The target was the protein-export protein SecB from Rhodospirillales.

Target sequence: MPSLGGGPTTPEPVLPPLVLSTQYVRDLSFRVPGAPGVYAMQPLQPHVTVQLDVQARQAQENHPVFEVALLIKCSATTHRPAEGQEPPQTAFLLELAYCGIFTLQNVMQAAVEPLLLAECPRLLFPFARSVLADITREAGFPPVMLQPIDFVAMLQTRKLAQGTTAPAPDSQPEQDTGAAAPS

Starting antibody Fv, each chain numbered sequentially: VH: EVQLLESGGGLVQPGGSLRLSCAASGFTFDDYAMSWVRQAPGKGLEWVSSISEDGSSTYYADSVKGRFTISRDNSKNTLYLQMNSLRAEDTAVYYCARKDGPWIIDVKDEPVWGQGTTVTVSS VL: QAVLTQPASLSASPGASASLTCTLRSGISLGYISFYWYQQKPGSPPQYLLRYNADIFKQQGSGVPSRFSGSKDASANAGILLISGLQSEDEADYYCMIHNNGRWVFGGGTKLTVL

Folding the sequences together gives this model.
């Protein structure tokens, strides 16, 4: 009569495929070449164009440990470019490299690219968006609030551009955030 | 154009010394780790030594430890290999090589090799 | 026990494919190791062909035809260089190489003969 039931047959824990160990601002630059004049705009709502890119590199040789960087460039101008008008003047320029150190665990080779170039930037994006908003707000502008990004779509667009024989087009997604949330 | 040009090879007696140089051009030398690789006549490739970008780390094959010293002068874009206590088995063509970069997306950052310089150790 | 083992020779016909293997020593995991491949013709320095770690971590050398490709065979614990559409000019010695903590580790090389 077995009274020693309760086998130790709990499943082994499944390791998460992706572990974020640290995150940081690697590079940040902010300039207001239009100061002080740009602050006299009525209303103070410059037209903002945003470019994003994703980079990755192996942080530890022969190991599944990677630095993934979300690269954001913001250009703000006094008005939207239009035919027959004077070129807009630059209000501010911002460049941000927001990074994380990620480890892949038990990942099939086919999943490596979507994890590093879509999932990792998706995880970093809310933090990068907050940094961008905070800096533009502190600089005296309406905060730039990025819309959600479909990084899977961005990856697929990059792959399609790389599959052509023509010079790669600018495949980096751009956001027009000149209509930042009313303050 | 990226180029690596080795010099300093020659004929030397066993126990002698030679200093190899590798002049680098067409790229930012300080950004890359560098290596020496040799090939004895009729044999395969054998790694000899490596040095990090700033020269702070050096690595040697067991066959050359204590006899060879790798160094670099980043102000002159030049890699060196000081070879002492030379032996007949050190006879080879010696190649200077640049390591590739770590970036996933940077497809232009590939390994580069020089043309080689011949070292013959014979009495 | 060599860290990387390559067969000494391989023969294949023009137009066919050759699969060159570079096997890691027992006890070394294939993992996230990058395999580098070099071609060497008599009297010439080695020429870089390609690097393969994963599909995201691959690089074709400048001017290297697309018929050269890299892969890994997990069951054989090996890196693979595939040459399709063999041409007589592909007759050469082929070396694989890996990095290990600042060291470079070469295989013994494979002589490919195109009959």
């Amino acid at each position: 009569m077995p009274s020693l039931g309760g086998g130790p047959t709990t499943p082994e824990p499944v390791l998460p495929p992706l572990v974020l160990s640290t995150q940081y601002v690697r590079d940040l630059s902010f300039r207001v070449p239009g100061a002080p004049g740009v602050y006299a705009m009525q209303p103070l709502q410059p037209h903002v164009t945003v470019q994003l890119d994703v980079q990755a590199r192996q942080a530890q040789e022969n190991h599944p440990v990677f630095e993934v960087a979300l690269l954001i460039k913001c250009s703000a101008t006094t008005h939207r470019p239009a035919e027959g008008q004077e070129p807009p003047q630059t209000a501010f320029l911002l460049e941000l490299a927001y990074c994380g150190i990620f480890t892949l665990q038990n990942v099939m080779q086919a999943a490596v690219e979507p994890l590093l170039l879509a999932e990792c930037p998706r995880l970093l994006f809310p933090f990068a968006r907050s940094v961008l908003a905070d800096i533009t707000r502190e600089a005296g502008f309406p905060p730039v609030m990025l819309q959600p990004i479909d990084f899977v779509a961005m990856l697929q667009t990059r792959k399609l551009a790389q599959g052509t024989t023509a010079p790669a087009p600018d495949s980096q997604p751009e956001q027009d955030t000149g209509a930042a949330a009313p303050s | 154009e990226v180029q690596l040009l080795e010099s300093g090879g020659g004929l030397v007696q066993p126990g002698g010394s030679l200093r190899l140089s590798c002049a680098a051009s067409g790229f930012t030398f300080d950004d890359y780790a560098m290596s020496w690789v040799r090939q004895a006549p009729g044999k395969g490739l054998e790694w000899v030594s490596s040095i990090s970008e700033d020269g702070s780390s050096t690595y040697y094959a067991d066959s050359v430890k204590g006899r060879f010293t790798i160094s670099r002068d980043n102000s002159k874009n030049t890699l060196y290999l000081q070879m002492n206590s030379l032996r007949a088995e050190d006879t080879a063509v010696y190649y200077c090589a640049r390591k590739d970069g770590p970036w996933i997306i940077d497809v232009k950052d590939e390994p580069v090799w020089g043309q080689g310089t011949t070292v013959t150790v014979s009495s | 026990q060599a860290v990387l083992t390559q067969p000494a020779s391989l023969s294949a016909s023009p137009g066919a494919s050759a699969s060159l293997t570079c096997t890691l020593r027992s006890g070394i995991s294939l993992g996230y190791i990058s395999f580098y491949w070099y071609q060497q013709k008599p009297g010439s320095p080695p020429q870089y062909l390609l690097r393969y770690n994963a599909d995201i971590f691959k690089q074709q050398g400048s001017g290297v035809p697309s018929r050269f490709s890299g892969s890994k065979d997990a069951s054989a614990n090996a890196g693979i260089l595939l040459i399709s559409g063999l041409q007589s000019e592909d007759e050469a010695d082929y070396y694989c190489m890996i990095h290990n903590n600042g060291r470079w580790v070469f295989g013994g090389g494979t002589k490919l003969t195109v009959l």

Every structure and binding effect described here was predicted by computer, not measured.

## Mutant 1

We begin with two light-chain mutations, Ala54Ser in CDR-L2 and Asn100Asp in CDR-L3. The alanine rested against the target's Gln109, while the asparagine only grazed its Asn62.

The pair scored below the starting antibody, which remained the working design. The mutant could not be placed reliably on SecB, so its contacts offered no explanation.

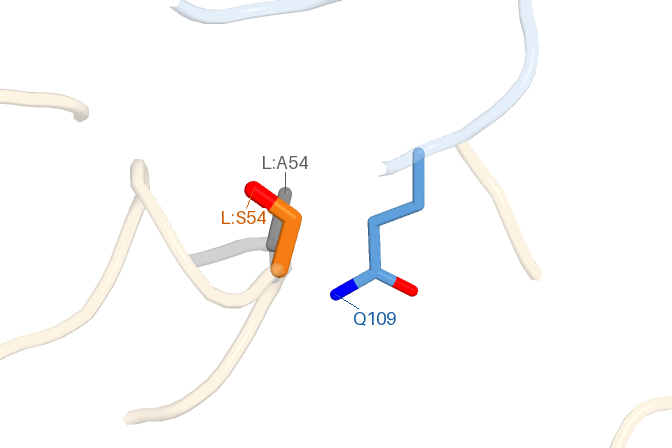
Light-chain Ala54Ser near target Gln109, overlaid on the earlier pose, with the old side chain gray, the new one orange and the target blue. Here and below, any dashes link polar atoms that lie close in one sampled model; only those that persist from model to model count as bonds in the text.

## Mutant 2

Next came heavy-chain Trp103Ala with light-chain Ile56Lys. The tryptophan, in CDR-H3, lay along a target strand at Gln55, Ala56 and Arg57. The isoleucine, in CDR-L2, met the target's helical residues Glu113 and Leu117.

This mutant ranked lower and had no dependable binding position. Both mutations removed hydrophobic surface, a plausible cost, though their effects could not be separated.

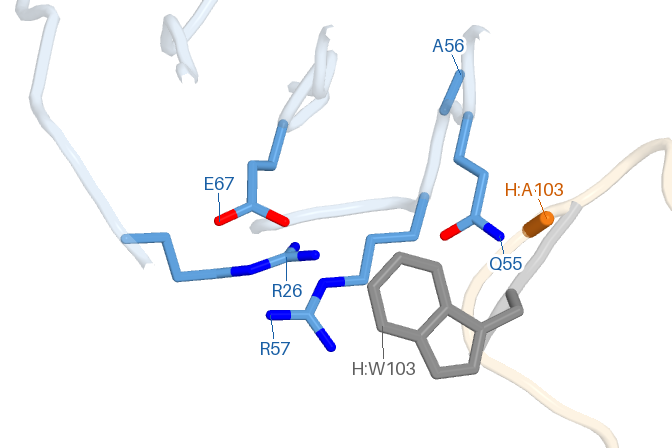
Heavy-chain Trp103Ala beside target Gln55, Ala56 and Arg57.

## Mutant 3

Here the light chain carried Tyr32Leu and Ile56His. Tyr32, in CDR-L1, covered a broad target patch of His63, Pro64, Phe66, Leu104 and Val112, while Ile56 touched target Glu113 and Leu117.

The combination was predicted to impair binding, and no trustworthy complex emerged. Losing the flat ring at 32, adding polarity at 56, or both might have been responsible.

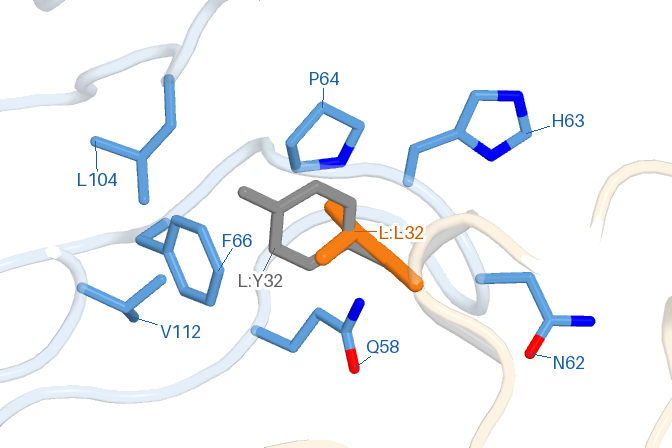
Light-chain Tyr32Leu, overlaid on the earlier pose, near target His63, Pro64 and Phe66.

## Mutant 4

Now consider light-chain Tyr32Ser alone. It kept a hydroxyl but removed the ring that lay against target His63, Pro64 and Phe66.

Serine came out behind in the prediction, with its placement on SecB uncertain. Such a small side chain probably could not cover this largely nonpolar patch.

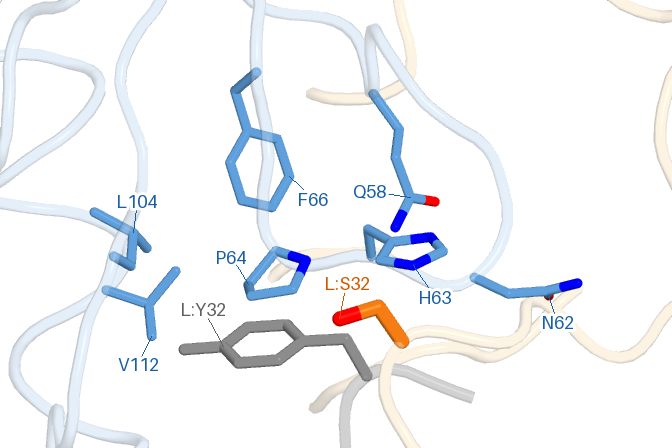
Light-chain Tyr32Ser with target His63, Pro64, Phe66 and Val112.

## Mutant 5

Light-chain Ile33Val, in CDR-L1, was paired with light-chain Ala54Ser. The original residues touched target Asn62 and Gln109, respectively.

The mutant scored below the working design, leaving no reliable contacts to examine. Ala54Ser had now appeared in two lower-ranked pairs, but it was never tested alone.

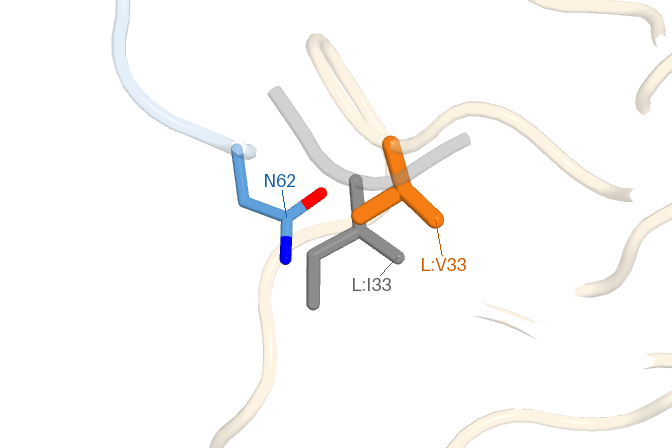
Light-chain Ile33Val next to target Asn62.

## Mutant 6

Another light-chain pair combined Ile33Asp with Gly102Ala in CDR-L3. The isoleucine leaned on target Asn62, and the glycine just brushed target Glu61.

Together they ranked lower, and the binding arrangement was unresolved. A negative charge near target Glu61 may have been unwelcome, or alanine may have restricted its loop.

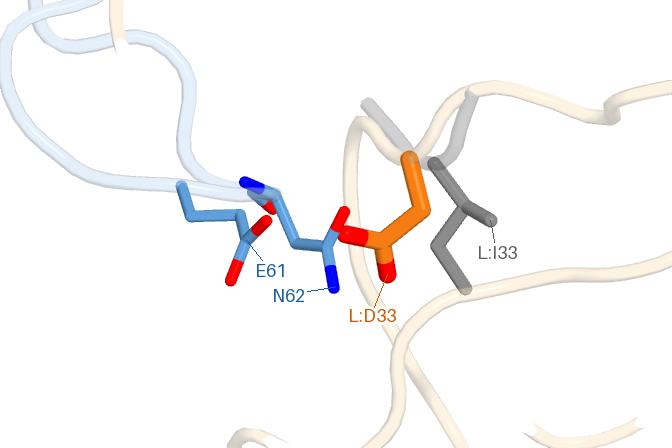
Light-chain Ile33Asp, overlaid on the earlier pose, with target Glu61 and Asn62.

## Mutant 7

Light-chain Tyr32Phe removed only the hydroxyl from the ring that contacted target His63, Pro64, Phe66, Leu104 and Val112.

The prediction was about level, so the working design kept tyrosine. Phenylalanine still met target Pro64, Phe66 and Val112. Set beside the serine result, this suggested that the ring mattered more than the hydroxyl.

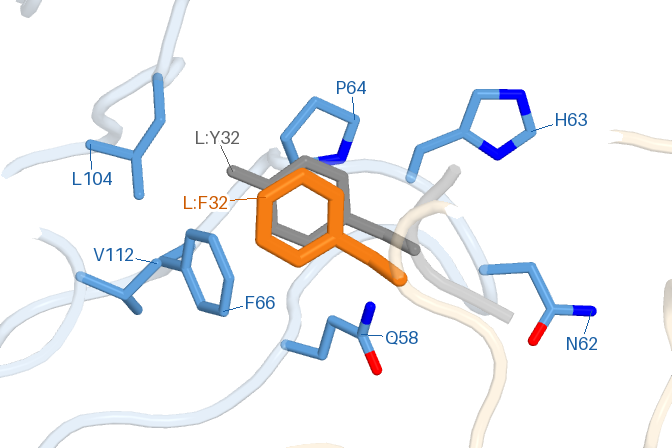
Light-chain Tyr32Phe among target His63, Pro64, Phe66, Leu104 and Val112.

## Mutant 8

Over in CDR-H3, heavy-chain Ile105Thr changed a residue that made only glancing contact with target Val54, Gln55, Ala56 and Arg158.

It came out ahead in the prediction and became the working design. Threonine settled against target Gln55, Ala56 and Leu117 and hydrogen-bonded to the Ala56 backbone. A hydroxyl-bearing side chain seemed to suit this partly polar spot.

Elsewhere, heavy-chain Trp103 reached target Arg26. Target Glu61 gained a backbone hydrogen bond with light-chain Asn101 but lost its salt bridge to heavy-chain Lys99.

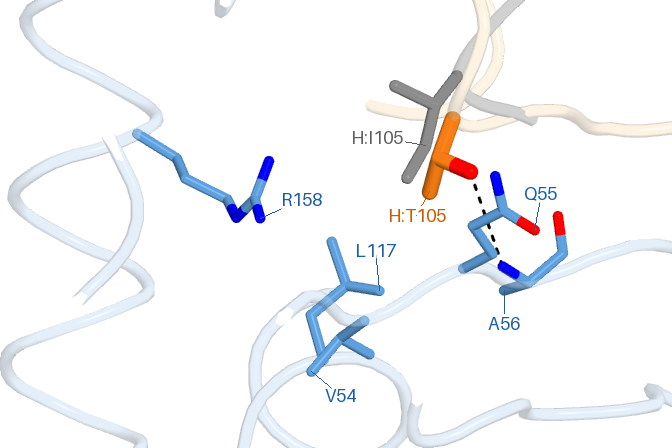
Heavy-chain Ile105Thr beside target Gln55, Ala56 and Leu117.

## Mutant 9

On that background came light-chain Tyr32His. The tyrosine now made a backbone hydrogen bond to target Gln58 and lay against target His63, Pro64 and Phe66.

Histidine was predicted to impair binding and gave no convincing bound structure. Its ring is smaller and more polar, so aromatic character alone was apparently insufficient.

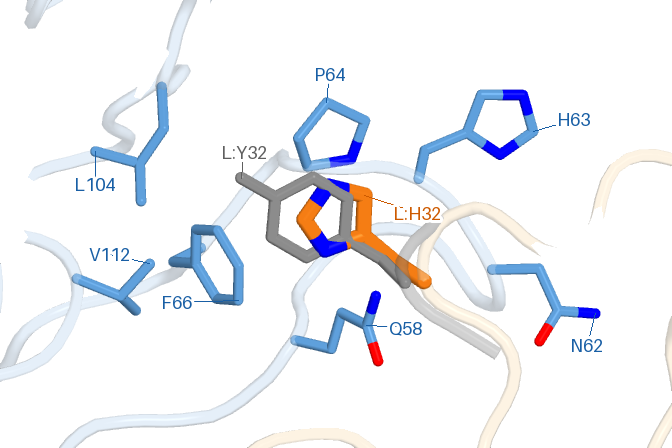
Light-chain Tyr32His with target Gln58, His63, Pro64 and Phe66.

## Mutant 10

Heavy-chain Val107Leu lengthened a CDR-H3 side chain that had no consistent contact with SecB.

The ranking hardly moved, and valine stayed. Leucine reached target Gln162, while heavy-chain Thr105 picked up target Arg158 and lost its hydrogen bond to target Ala56. Either these changes offset each other, or none carried much weight.

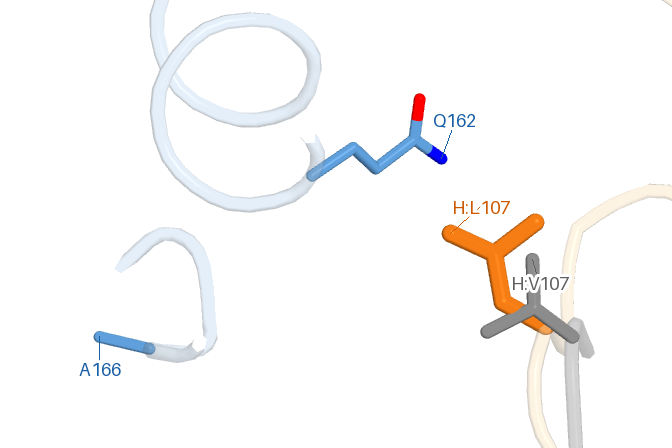
Heavy-chain Val107Leu near target Gln162 and Ala166.

## Mutant 11

Back in CDR-L2, light-chain Ile56Tyr replaced a side chain that by now sat against target Val112 and Glu113.

This mutation was predicted to improve binding and was carried forward. Tyrosine kept both contacts and added a hydrogen bond to target Gln109, so a large ring with a polar tip appeared to match this helical surface. Next door, light-chain Phe57 traded target Phe66, Val112 and Leu116 for target Gln58, a shift that may also have contributed.

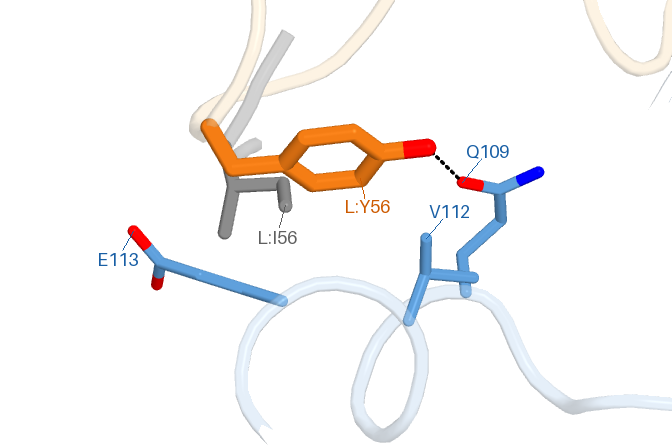
Light-chain Ile56Tyr against target Gln109, Val112 and Glu113.

## Mutant 12

Light-chain Tyr32Lys and His99Arg introduced two positive charges. Tyr32 had its backbone hydrogen bond to target Gln58 and covered target Asn62, His63, Pro64 and Phe66. His99, in CDR-L3, touched target Glu61 and made a backbone hydrogen bond to target Asn62.

The pair ranked far lower, with no credible placement. Long, charged side chains may have fitted this target loop poorly despite its acidic Glu61, but neither mutation could be singled out.

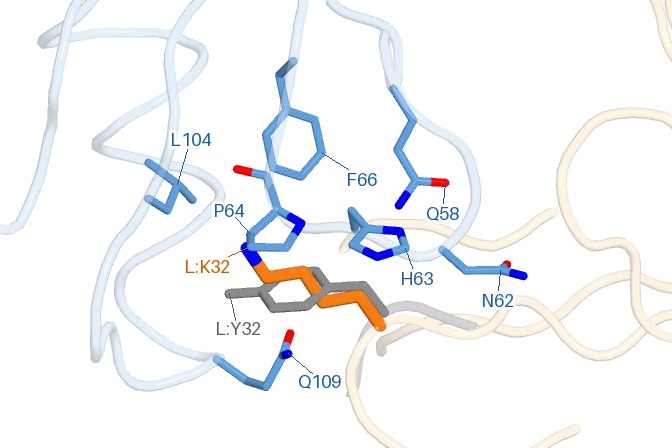
Light-chain Tyr32Lys, overlaid on the earlier pose, near target Asn62, His63, Pro64 and Phe66.

## Mutant 13

Heavy-chain Thr105Tyr put a much larger residue where threonine was touching target Gln55 and Leu117.

The result was roughly a tie, and threonine was retained. Tyrosine hydrogen-bonded to target Glu113 and lay against target Leu117 and Arg158. The site apparently had room for either hydroxyl-bearing residue, each finding its own partners.

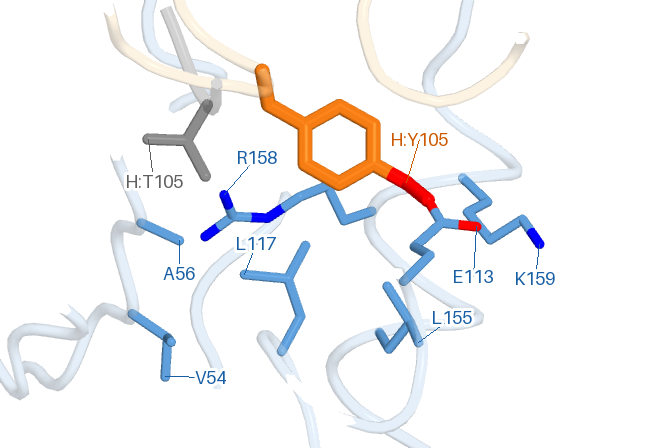
Heavy-chain Thr105Tyr with target Glu113, Leu117 and Arg158.

## Mutant 14

Light-chain Tyr32Val substituted a short, branched hydrophobic group for the ring spanning target Asn62, His63, Pro64 and Phe66.

Valine scored far below the working design, and the complex could not be modelled with confidence. Hydrophobicity alone seemed a poor substitute for a broad, flat ring.

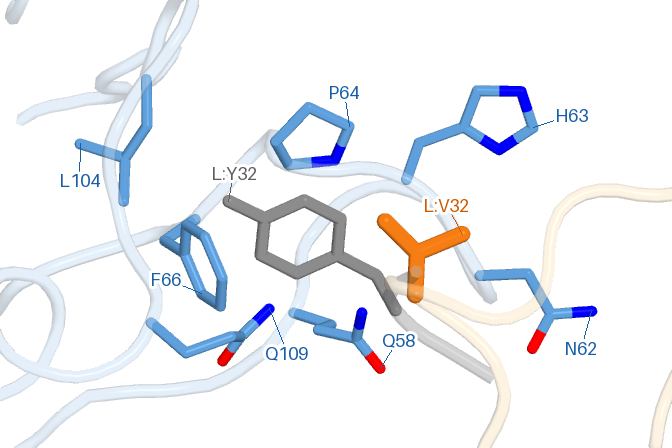
Light-chain Tyr32Val, overlaid on the earlier pose, beside target Asn62, His63, Pro64 and Phe66.

## Mutant 15

Heavy-chain Pro102Gly, in CDR-H3, arrived with light-chain Tyr32Phe. The proline rested on target Arg57. The tyrosine contacted target Asn62, His63, Pro64 and Phe66, with a backbone hydrogen bond to target Gln58.

This pair came out far ahead in the prediction and became the working design. Phenylalanine preserved all those tyrosine contacts, while glycine formed a backbone-to-backbone hydrogen bond with target Gln58. Unlike proline, glycine is flexible and has a backbone NH, which may have helped the loop pair with the target strand. Tyr32Phe had been neutral on an earlier background, pointing toward glycine, although Pro102Gly was never tested alone.

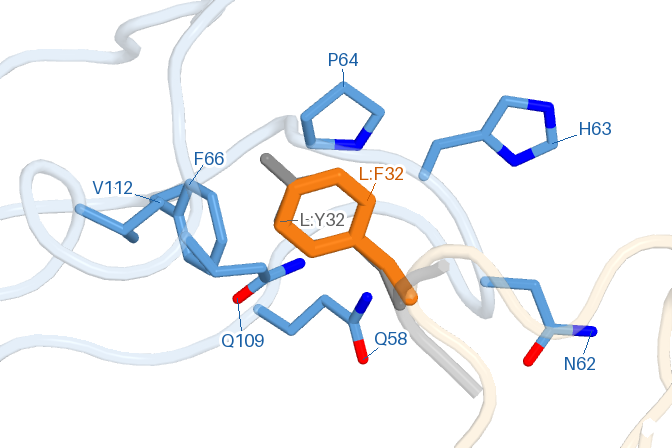
Light-chain Tyr32Phe with target Gln58, Asn62, His63, Pro64 and Phe66.

## Mutant 16

Light-chain Phe57Leu exchanged the CDR-L2 ring lying against target Gln58 for a smaller, aliphatic group.

It ranked lower, so phenylalanine remained. Leucine scarcely reached target Gln58, and light-chain Phe32 lost its backbone hydrogen bond to that residue. Light-chain Tyr56 shifted its packing from target Glu113 to Gln109. The ring at 57 may therefore have helped position the surrounding contacts.

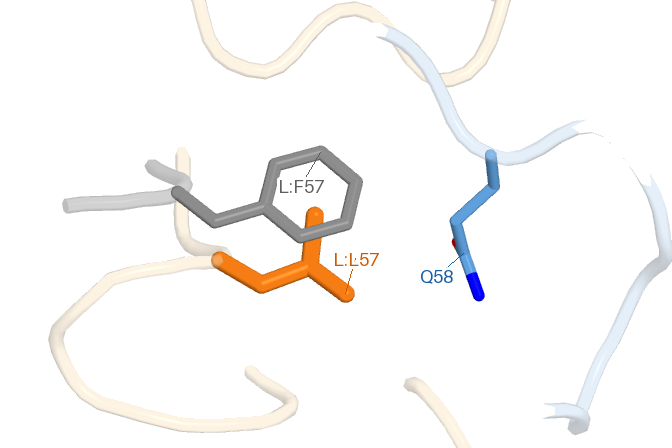
Light-chain Phe57Leu next to target Gln58.

## What SecB asked of a binder

The best design was mutant 15, which ranked far higher than the start. It carried heavy-chain Pro102Gly and Ile105Thr with light-chain Tyr32Phe and Ile56Tyr.

Final sequence: VH: EVQLLESGGGLVQPGGSLRLSCAASGFTFDDYAMSWVRQAPGKGLEWVSSISEDGSSTYYADSVKGRFTISRDNSKNTLYLQMNSLRAEDTAVYYCARKDGGWITDVKDEPVWGQGTTVTVSS VL: QAVLTQPASLSASPGASASLTCTLRSGISLGFISFYWYQQKPGSPPQYLLRYNADYFKQQGSGVPSRFSGSKDASANAGILLISGLQSEDEADYYCMIHNNGRWVFGGGTKLTVL

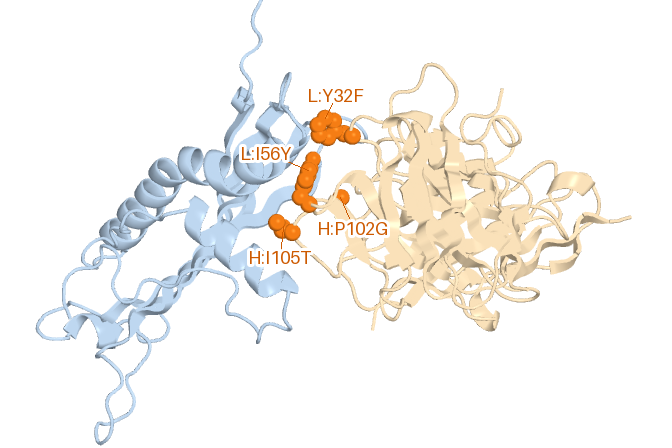
The final complex, with SecB pale blue, the antibody pale orange and side chains that differ from the start as orange spheres.

On the heavy chain, the predictions favored a CDR-H3 running along the target strand from Gln55 to Gln58. Heavy-chain Gly102 and Ile104 supplied backbone hydrogen bonds, Trp103 supplied a broad ring, and position 105 accepted hydroxyl-bearing threonine or tyrosine. Heavy-chain Lys99 again formed its salt bridge with target Glu61 in the final model.

On the light chain, they favored phenylalanine or tyrosine at 32, against target Pro64 and Phe66, along with tyrosine at 56 for the target helix and phenylalanine at 57 beside target Gln58. Light-chain Ile33 and His99 held the target loop at Glu61 and Asn62.

The predictions argued against serine, histidine or valine at light-chain 32 and leucine at light-chain 57. New charges at the interface and removal of heavy-chain Trp103 also fared poorly, though only in paired mutants, so those warnings were less certain.